The target is an SCP2 domain-containing protein from Chloroflexota.

Target sequence: MPTFETAEDMQDVLRAMAELIQADAALLQASKGKNLTISYEFPDLDVFFYTNFLDGSVEAGLDEWEDADIQLTMDSDIFDGMFTGRVNAAKAAMKGELAFSGNVASAMRLQGLMDDFKRLYLQAKG

Starting nanobody, numbered sequentially like the target: DVQLQASGGGSVQAGGSLRLSCVASQNVDDKWLVGWYRQVPGSQRERVALILGGKTYYAGSVEGRFTISRDNAKNSIYLQMNNLKPEDSAVYYCRAIYLYEYWGQGTQVTVSS

Computed backbone of the complex, before any changes:
């Protein structure tokens, strides 16, 4: 059973999440001294999302971001599962449900941000 | 390191068909995201079709006309393109991802009206 029925349904949640990400004190603090770009593609809905950490600022949005340090591709339901704690990312990748491209250092930085992303995603869903 | 070699492009009249092939230098199995992308000069590269987790996905502009497939025994990825239109003219690139991203060199498709 799909979490999102339409691209617009997912985009509404991601827009809300992007606003929360850009204003979050913990993420702003975590962005100091770091440059990390993360892009997401959801091919089941043809939706894009990005979060960029740029030394003291955080930018997020729904544009397609080329050449991000970390590139993730997955169905929208896999994203919801990961960010609600229902799906383990490593297991999804081993099953081919998640495609990841990025170096180890970038992956470790993303892992360190996941608790904050999960918190803000749950807020965005309502 | 994985090398991807794309081929099968060419010139065809509108309504025609072409089959693109992409051969990987190493094993590219079902854990890999594989796909085809296209680019016209001055534009962003756009997704045409991909396979992830056994599912296939298509851009709306090609759905029903194009079919992506893979043959794991031959380390090959295919794009069958039917009912081609002039707007399908582009350089087509194959892509494969498993922990690292690899791109083919591209093959030109030209559709004349």
């Amino acid at each position: 059973m799909p979490t999102f029925e339409t691209a617009e349904d997912m985009q509404d949640v991601l827009r809300a999440m992007a606003e929360l990400i850009q204003a979050d004190a913990a993420l702003l603090q975590a962005s100091k001294g770091k440059n990390l770009t993360i892009s997401y593609e959801f091919p089941d809905l043809d939706v894009f999302f990005y979060t960029n950490f740029l030394d003291g600022s955080v930018e997020a949005g729904l544009d397609e971001w080329e050449d991000a340090d970390i590139q993730l591709t997955m169905d929208s339901d896999i994203f919801d599962g990961m960010f609600t704690g229902r799906v383990n990312a490593a297991k999804a990748a081993m099953k081919g449900e998640l495609a990841f491209s990025g170096n180890v250092a970038s992956a470790m930085r993303l892992q360190g941000l996941m608790d904050d992303f999960k918190r803000l995603y749950l807020q965005a869903k309502g | 390191d994985v090398q991807l070699q794309a081929s099968g492009g060419g010139s065809v009249q509108a309504g025609g068909s072409l089959r693109l092939s992409c051969v990987a230098s190493q094993n590219v199995d079902d854990k890999w995201l594989v796909g085809w992308y296209r680019q016209v000069p001055g534009s962003q590269r756009e997704r045409v079709a991909l396979i992830l987790g056994g599912k296939t996905y298509y851009a709306g502009s090609v759905e029903g006309r194009f079919t992506i497939s893979r043959d794991n025994a031959k380390n090959s990825i295919y794009l069958q393109m039917n009912n081609l239109k002039p707007e399908d003219s582009a350089v087509y690139y194959c892509r494969a991802i498993y922990l690292y991203e690899y791109w083919g060199q591209g093959t030109q498709v030209t559709v004349s009206s």

All structures and binding outcomes here are computer predictions, not measurements.

With Leu52Gln and Tyr100His, the binder is predicted to bind far less tightly than the starting design. Its Leu52, in CDR2, originally rests against target Thr73, while its Tyr100, in CDR3, only grazes target Phe100 and Ser101. Making a greasy contact polar may be the problem, but the variant has no reliable pose to check.

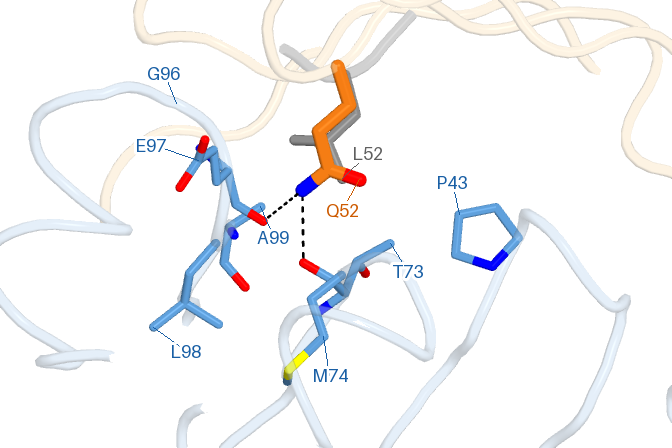
Leu52Gln near target Thr73, Met74 and Glu97, with the old side chain gray, the new one orange and target residues blue. The close-ups each come from a single predicted structure, whose polar contacts are dashed; only those that persist from model to model count as bonds in the text.

Leu33Tyr with Tyr57Phe hurts predicted binding badly and leaves the pose uncertain. Binder Leu33, in CDR1, sits against target Thr73 and Ala99, where a ring may not fit. Binder Tyr57, in CDR2, lies against target Pro43, Asp44 and Asp75 and hydrogen bonds to Asp75, which a phenylalanine side chain cannot do.

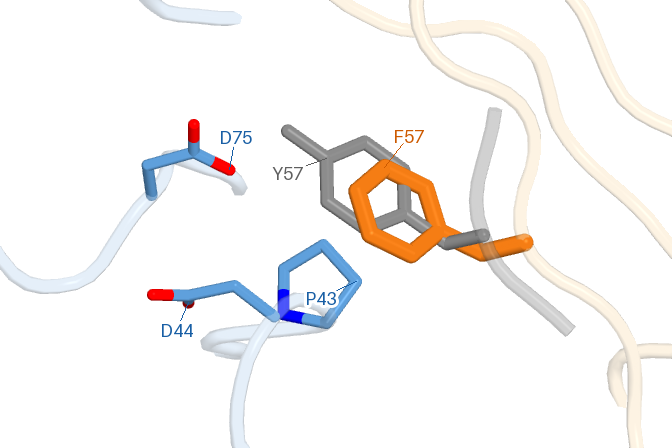
Tyr57Phe beside target Pro43, Asp44 and Asp75.

In the Leu33Trp, Gly53Ser variant, modelled binding is much weaker than at the start, with no dependable pose. Binder Gly53, in CDR2, normally makes a backbone hydrogen bond with target Gly96. Adding a side chain there could disturb that close approach, or tryptophan could crowd target Thr73 and Ala99.

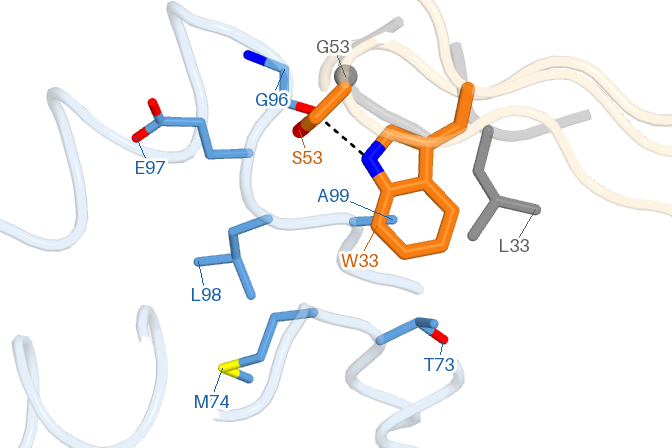
Leu33Trp and Gly53Ser with target Thr73, Gly96 and Ala99.

Leu52Asn plus Tyr57Asp is expected to bind far worse than the starting design. No trustworthy pose emerges, but both mutations replace packing side chains with short polar ones. The new aspartate would also face target Asp44 and Asp75, so charge repulsion is plausible.

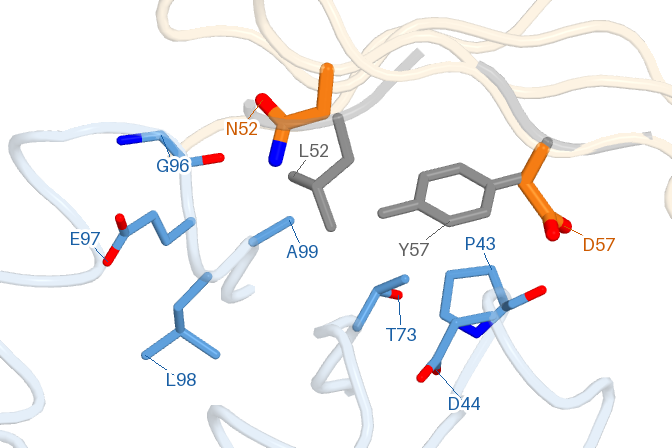
Leu52Asn and Tyr57Asp laid onto the earlier pose, near target Asp44 and Thr73.

With Tyr98His and Tyr100Gln, the binder is predicted to hold on more tightly, and this becomes the best design so far. Both sit in CDR3. Position 98 goes from no consistent contact to brushing target Phe100, and position 100 grazes target Phe100 and Ser101 before and after. Such light contacts don't explain the gain.

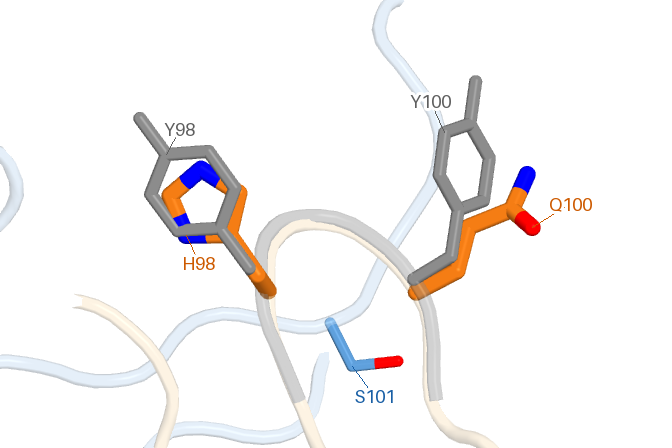
Tyr100Gln and Tyr98His near target Ser101.

Adding Arg95His and Leu99Tyr sharply reduces predicted binding, and the pose becomes unreliable. In the best design so far, binder Arg95 lightly touches target Glu41 and Gln71, and the backbone of binder Leu99 hydrogen bonds to those of target Phe100 and Gly102. Losing a positive charge near the glutamate, or disturbing that CDR3 pairing, could be responsible.

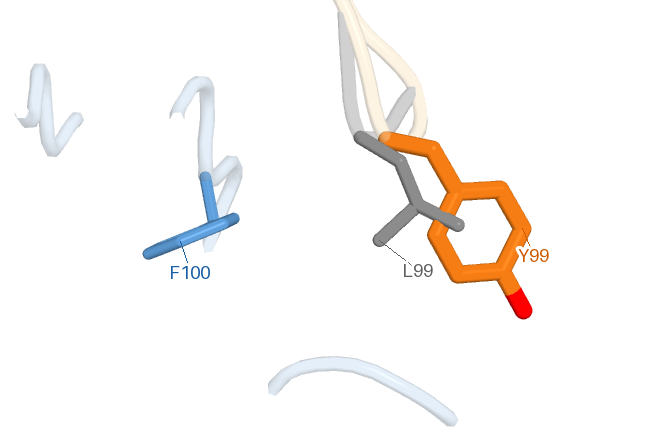
Leu99Tyr laid onto the earlier pose beside target Phe100.

For Gly53Leu with Leu99Arg, the computed interaction is much weaker than in the best design so far. Both binder positions bond through their backbones, 53 to target Gly96 and 99 to target Phe100 and Gly102. Larger side chains might obstruct either pairing, though there is no credible pose to say which.

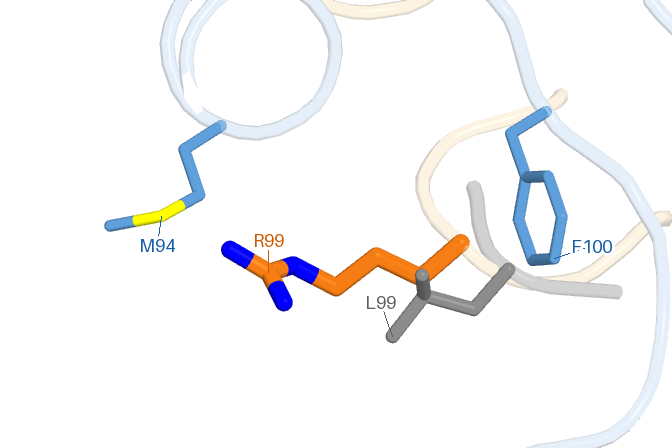
Leu99Arg near target Met94 and Phe100.

Lys31Gln with Leu99Gly is predicted to bind better, and both are carried forward in the new best design so far. In CDR1, lysine only skims target Met94, whereas glutamine nestles against it and hydrogen bonds to its backbone. Binder Gly99 keeps both backbone bonds to target Phe100 and Gly102, so those don't need leucine. The glutamine contact is an appealing explanation, but this pair cannot isolate it.

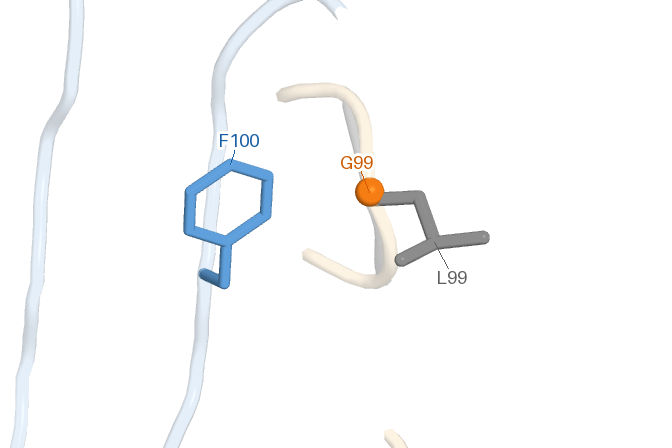
Leu99Gly beside target Phe100.

With Leu50Gly and Leu52Tyr, the binder is expected to bind far less tightly and has no convincing pose. In the best design so far, its CDR2 residue Leu50 covers target Pro43, and its Leu52 fits against target Thr73, Met74 and Glu97. Glycine removes one hydrophobic contact, while tyrosine may overfill the other site.

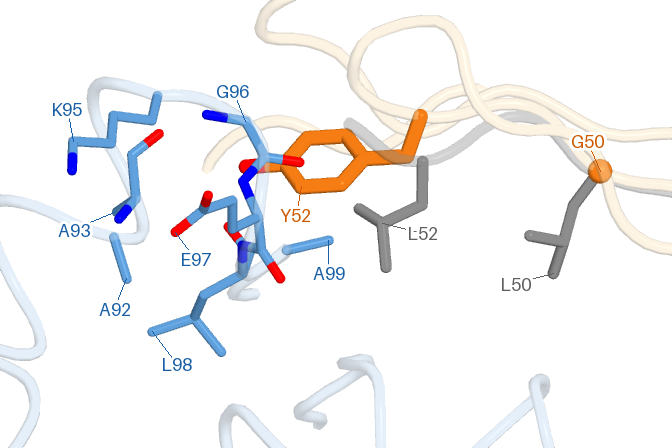
Leu52Tyr and Leu50Gly laid onto the earlier pose, near target Gly96, Glu97 and Leu98.

Leu52Ile with Tyr57Phe does a lot of damage to predicted binding. Isoleucine keeps target Thr73 and Glu97 but loses Met74. Phenylalanine stays against target Pro43 and Asp44 but loses both the packing and the hydrogen bond with Asp75. These look like conservative swaps, yet the result suggests that leucine's branching, tyrosine's hydroxyl or both matter.

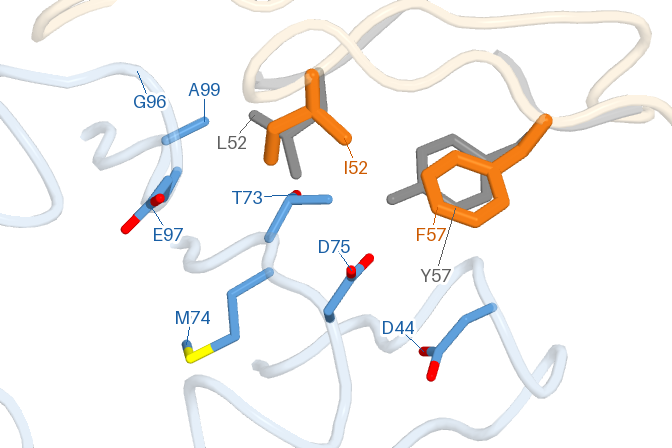
Leu52Ile and Tyr57Phe with target Asp44, Thr73, Met74, Asp75 and Glu97.

In the Gln31Leu, Gly99Met variant, modelled binding is about as strong as in the best design so far, which stays in place. Leucine gives up the hydrogen bond and packing with target Met94, while methionine preserves the backbone bonds at binder position 99. Binder Trp32 gains packing with target Ala99 and Phe100, and binder Ile97 with Phe100, perhaps offsetting the loss. Position 99 can evidently hold a long side chain.

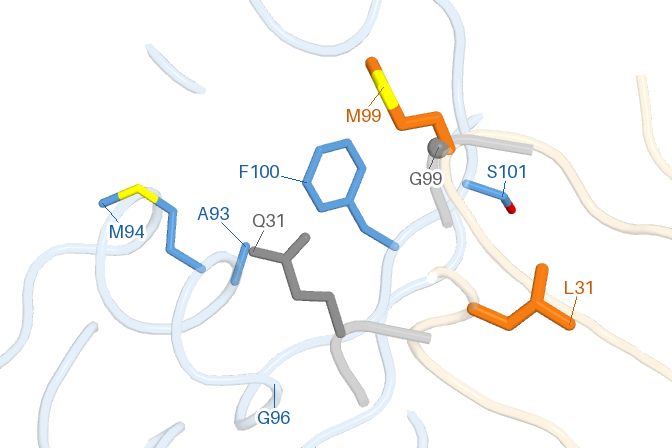
Gly99Met and Gln31Leu near target Met94, Phe100 and Ser101.

Gly53Val plus Gly99Arg is predicted to bind far worse than the best design so far. Valine presses against target Gly96 and Glu97, but the backbone hydrogen bond to Gly96 is gone. Arginine retains the bonds to target Phe100 and Gly102, which points tentatively to position 53. Binder Glu101 also ends up near target Asp67, a potentially repulsive pairing.

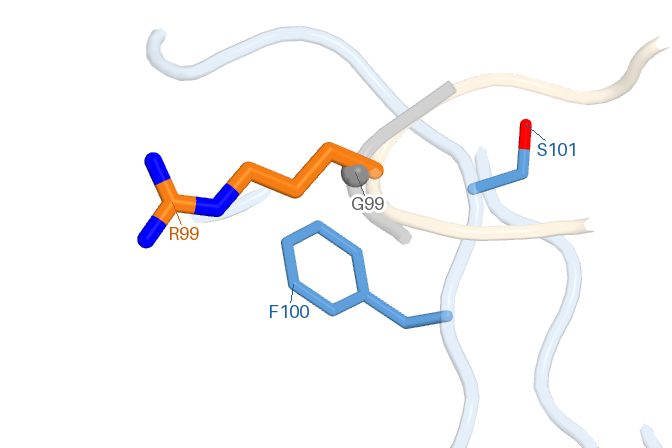
Gly99Arg beside target Phe100 and Ser101.

With Tyr57Asn and Gly99Thr, predicted binding is much looser and the pose is unresolved. Asparagine is probably too short to both cover target Pro43 and Asp44 and reach Asp75 as tyrosine does. Threonine's effect on the backbone pairing with target Phe100 and Gly102 can't be separated out.

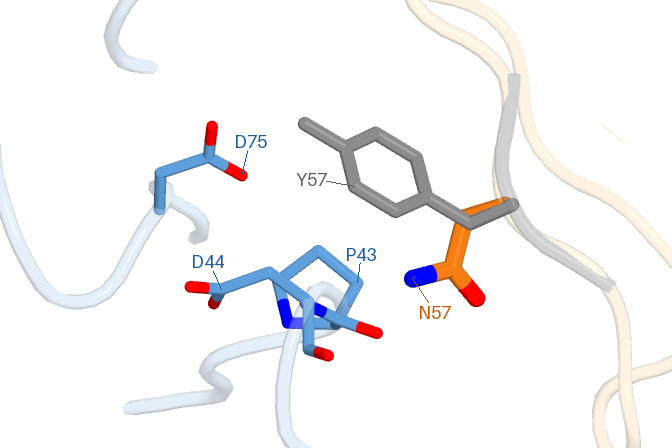
Tyr57Asn laid onto the earlier pose beside target Pro43, Asp44 and Asp75.

Leu33Ser with Arg95Tyr hurts predicted binding. Serine merely brushes target Gly96 and Ala99, where leucine fits against Thr73 and Ala99, and tyrosine loses arginine's faint contact with target Glu41 and Gln71. Binder Ile97 picks up target Phe100, but binder Gln31 loses its hydrogen bond to target Met94, and framework Arg47 its salt bridge to target Asp46. The loosening seems to spread beyond the mutated sites.

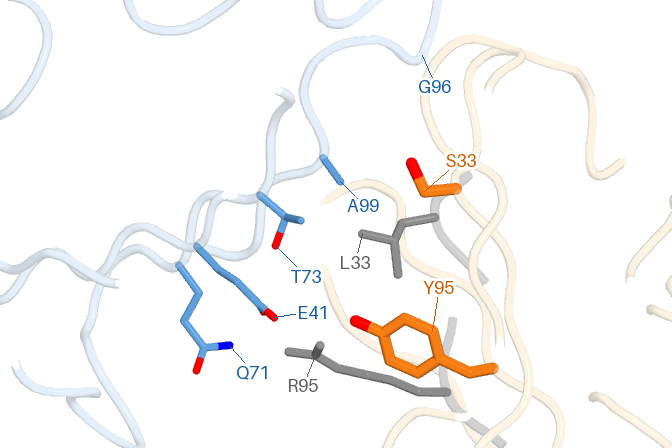
Leu33Ser and Arg95Tyr with target Glu41, Gln71, Thr73 and Ala99.

In the Gly54Thr, Thr56Pro variant, the computed interaction is stronger, making it the best design so far. Neither CDR2 position has a lasting target contact before or after, and binder Leu52 actually loses its packing with target Thr73. The contacts don't account for the gain, though both mutations restrict backbone freedom and might steady the loop.

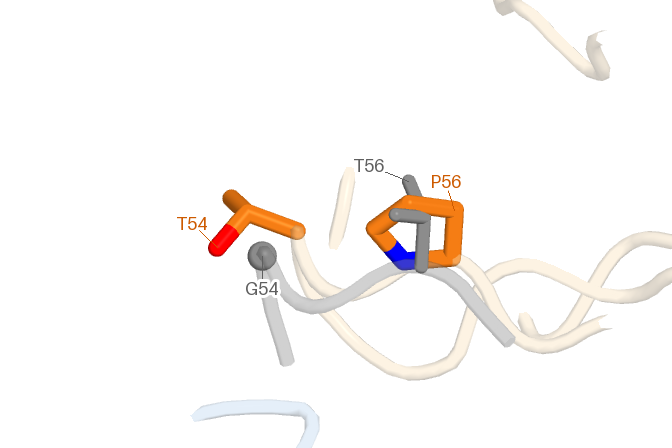
Gly54Thr and Thr56Pro, with no target residue close enough to draw.

Tyr57Phe with Glu101Tyr is expected to bind far worse than that design. Phenylalanine again keeps target Pro43 and Asp44 without the hydrogen bond to Asp75. In CDR3, binder Glu101 hydrogen bonds to target Gln71, whereas tyrosine only skims Asp67, Gln71 and Ser101. New packing between binder Arg47 and target Pro43 apparently can't make up for two lost hydrogen bonds.

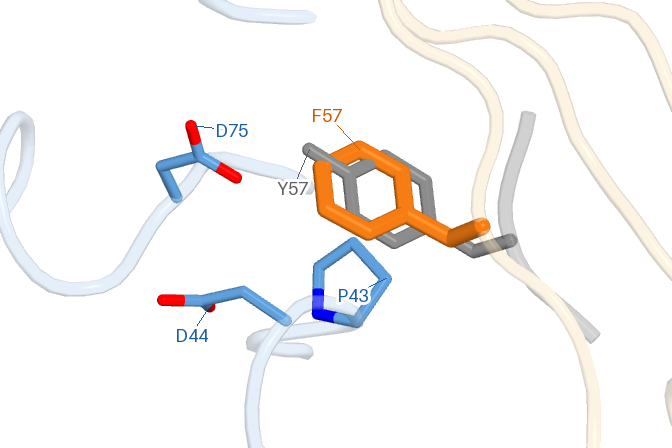
Tyr57Phe next to target Pro43, Asp44 and Asp75.

With Arg95Leu and Gln100Met, the binder is predicted to bind far less tightly, with no reliable pose. In the best design so far, its Arg95 just grazes target Gln71, and its Gln100 target Phe100 and Ser101, hardly enough to explain the drop. Every design replacing Arg95 has fared worse, so its charge or its support of CDR3 may matter.

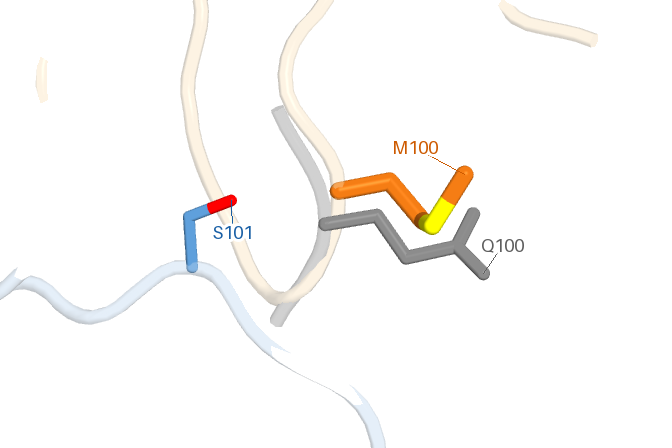
Gln100Met near target Ser101.

Gln31Thr with Leu52His weakens predicted binding greatly. Threonine loses the hydrogen bond to target Met94 and only brushes Met94 and Gly96. Histidine keeps leucine's packing with target Met74 and Glu97 and adds hydrogen bonds to the backbones of Gly96 and Glu97, while binder Glu101 gains a backbone hydrogen bond with target Ser101. Extra bonds don't guarantee a better design, perhaps because burying a polar ring has its own cost.

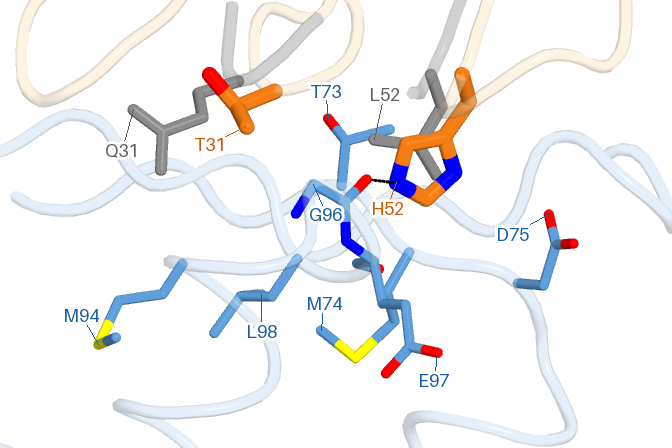
Leu52His and Gln31Thr with target Met74, Met94, Gly96 and Glu97.

The best design overall carries Lys31Gln, Gly54Thr, Thr56Pro, Tyr98His, Leu99Gly and Tyr100Gln. It is predicted to bind far better than the starting nanobody, with a confidently modelled interface.

Final sequence: DVQLQASGGGSVQAGGSLRLSCVASQNVDDQWLVGWYRQVPGSQRERVALILGTKPYYAGSVEGRFTISRDNAKNSIYLQMNNLKPEDSAVYYCRAIHGQEYWGQGTQVTVSS

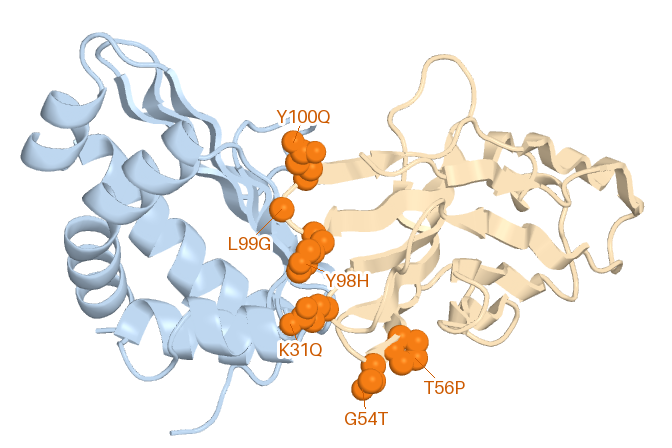
The final complex, with the target pale blue, the binder pale orange and side chains that differ from the start as orange spheres.

So what does this target want? Mutations always came in pairs, so single-position preferences are inferences. The predictions favor backbone pairing at two places: binder position 53 with target Gly96, and binder position 99 with target Phe100 and Gly102. Keep glycine at 53. Position 99 is more forgiving, accepting glycine, leucine or methionine, although designs with arginine, tyrosine or threonine there did badly.

For packing, they favor binder Leu33 against target Thr73 and Ala99, Leu50 against Pro43, and Leu52 against Met74 and Glu97, with binder Ile97 resting on target Ser101. Binder position 57 seems to need tyrosine, its ring on target Pro43 and Asp44 and its hydroxyl reaching Asp75.

Among polar contacts, the favored design pairs binder Arg47 with target Glu41 and Asp46, and binder Lys55 with target Asp75, though neither salt bridge was tested by mutation. Binder Glu101 hydrogen bonds to target Gln71, and framework Gln44 lies against target Glu66. Binder Gln31 suits the backbone of target Met94, but looks replaceable if packing is gained elsewhere.

The predictions argue against swapping those leucines for rings or small or polar residues, removing the Tyr57 hydroxyl, or replacing Arg95. They favor leaving that core alone and varying its margins, at binder positions 31, 54, 56 and 98 to 100.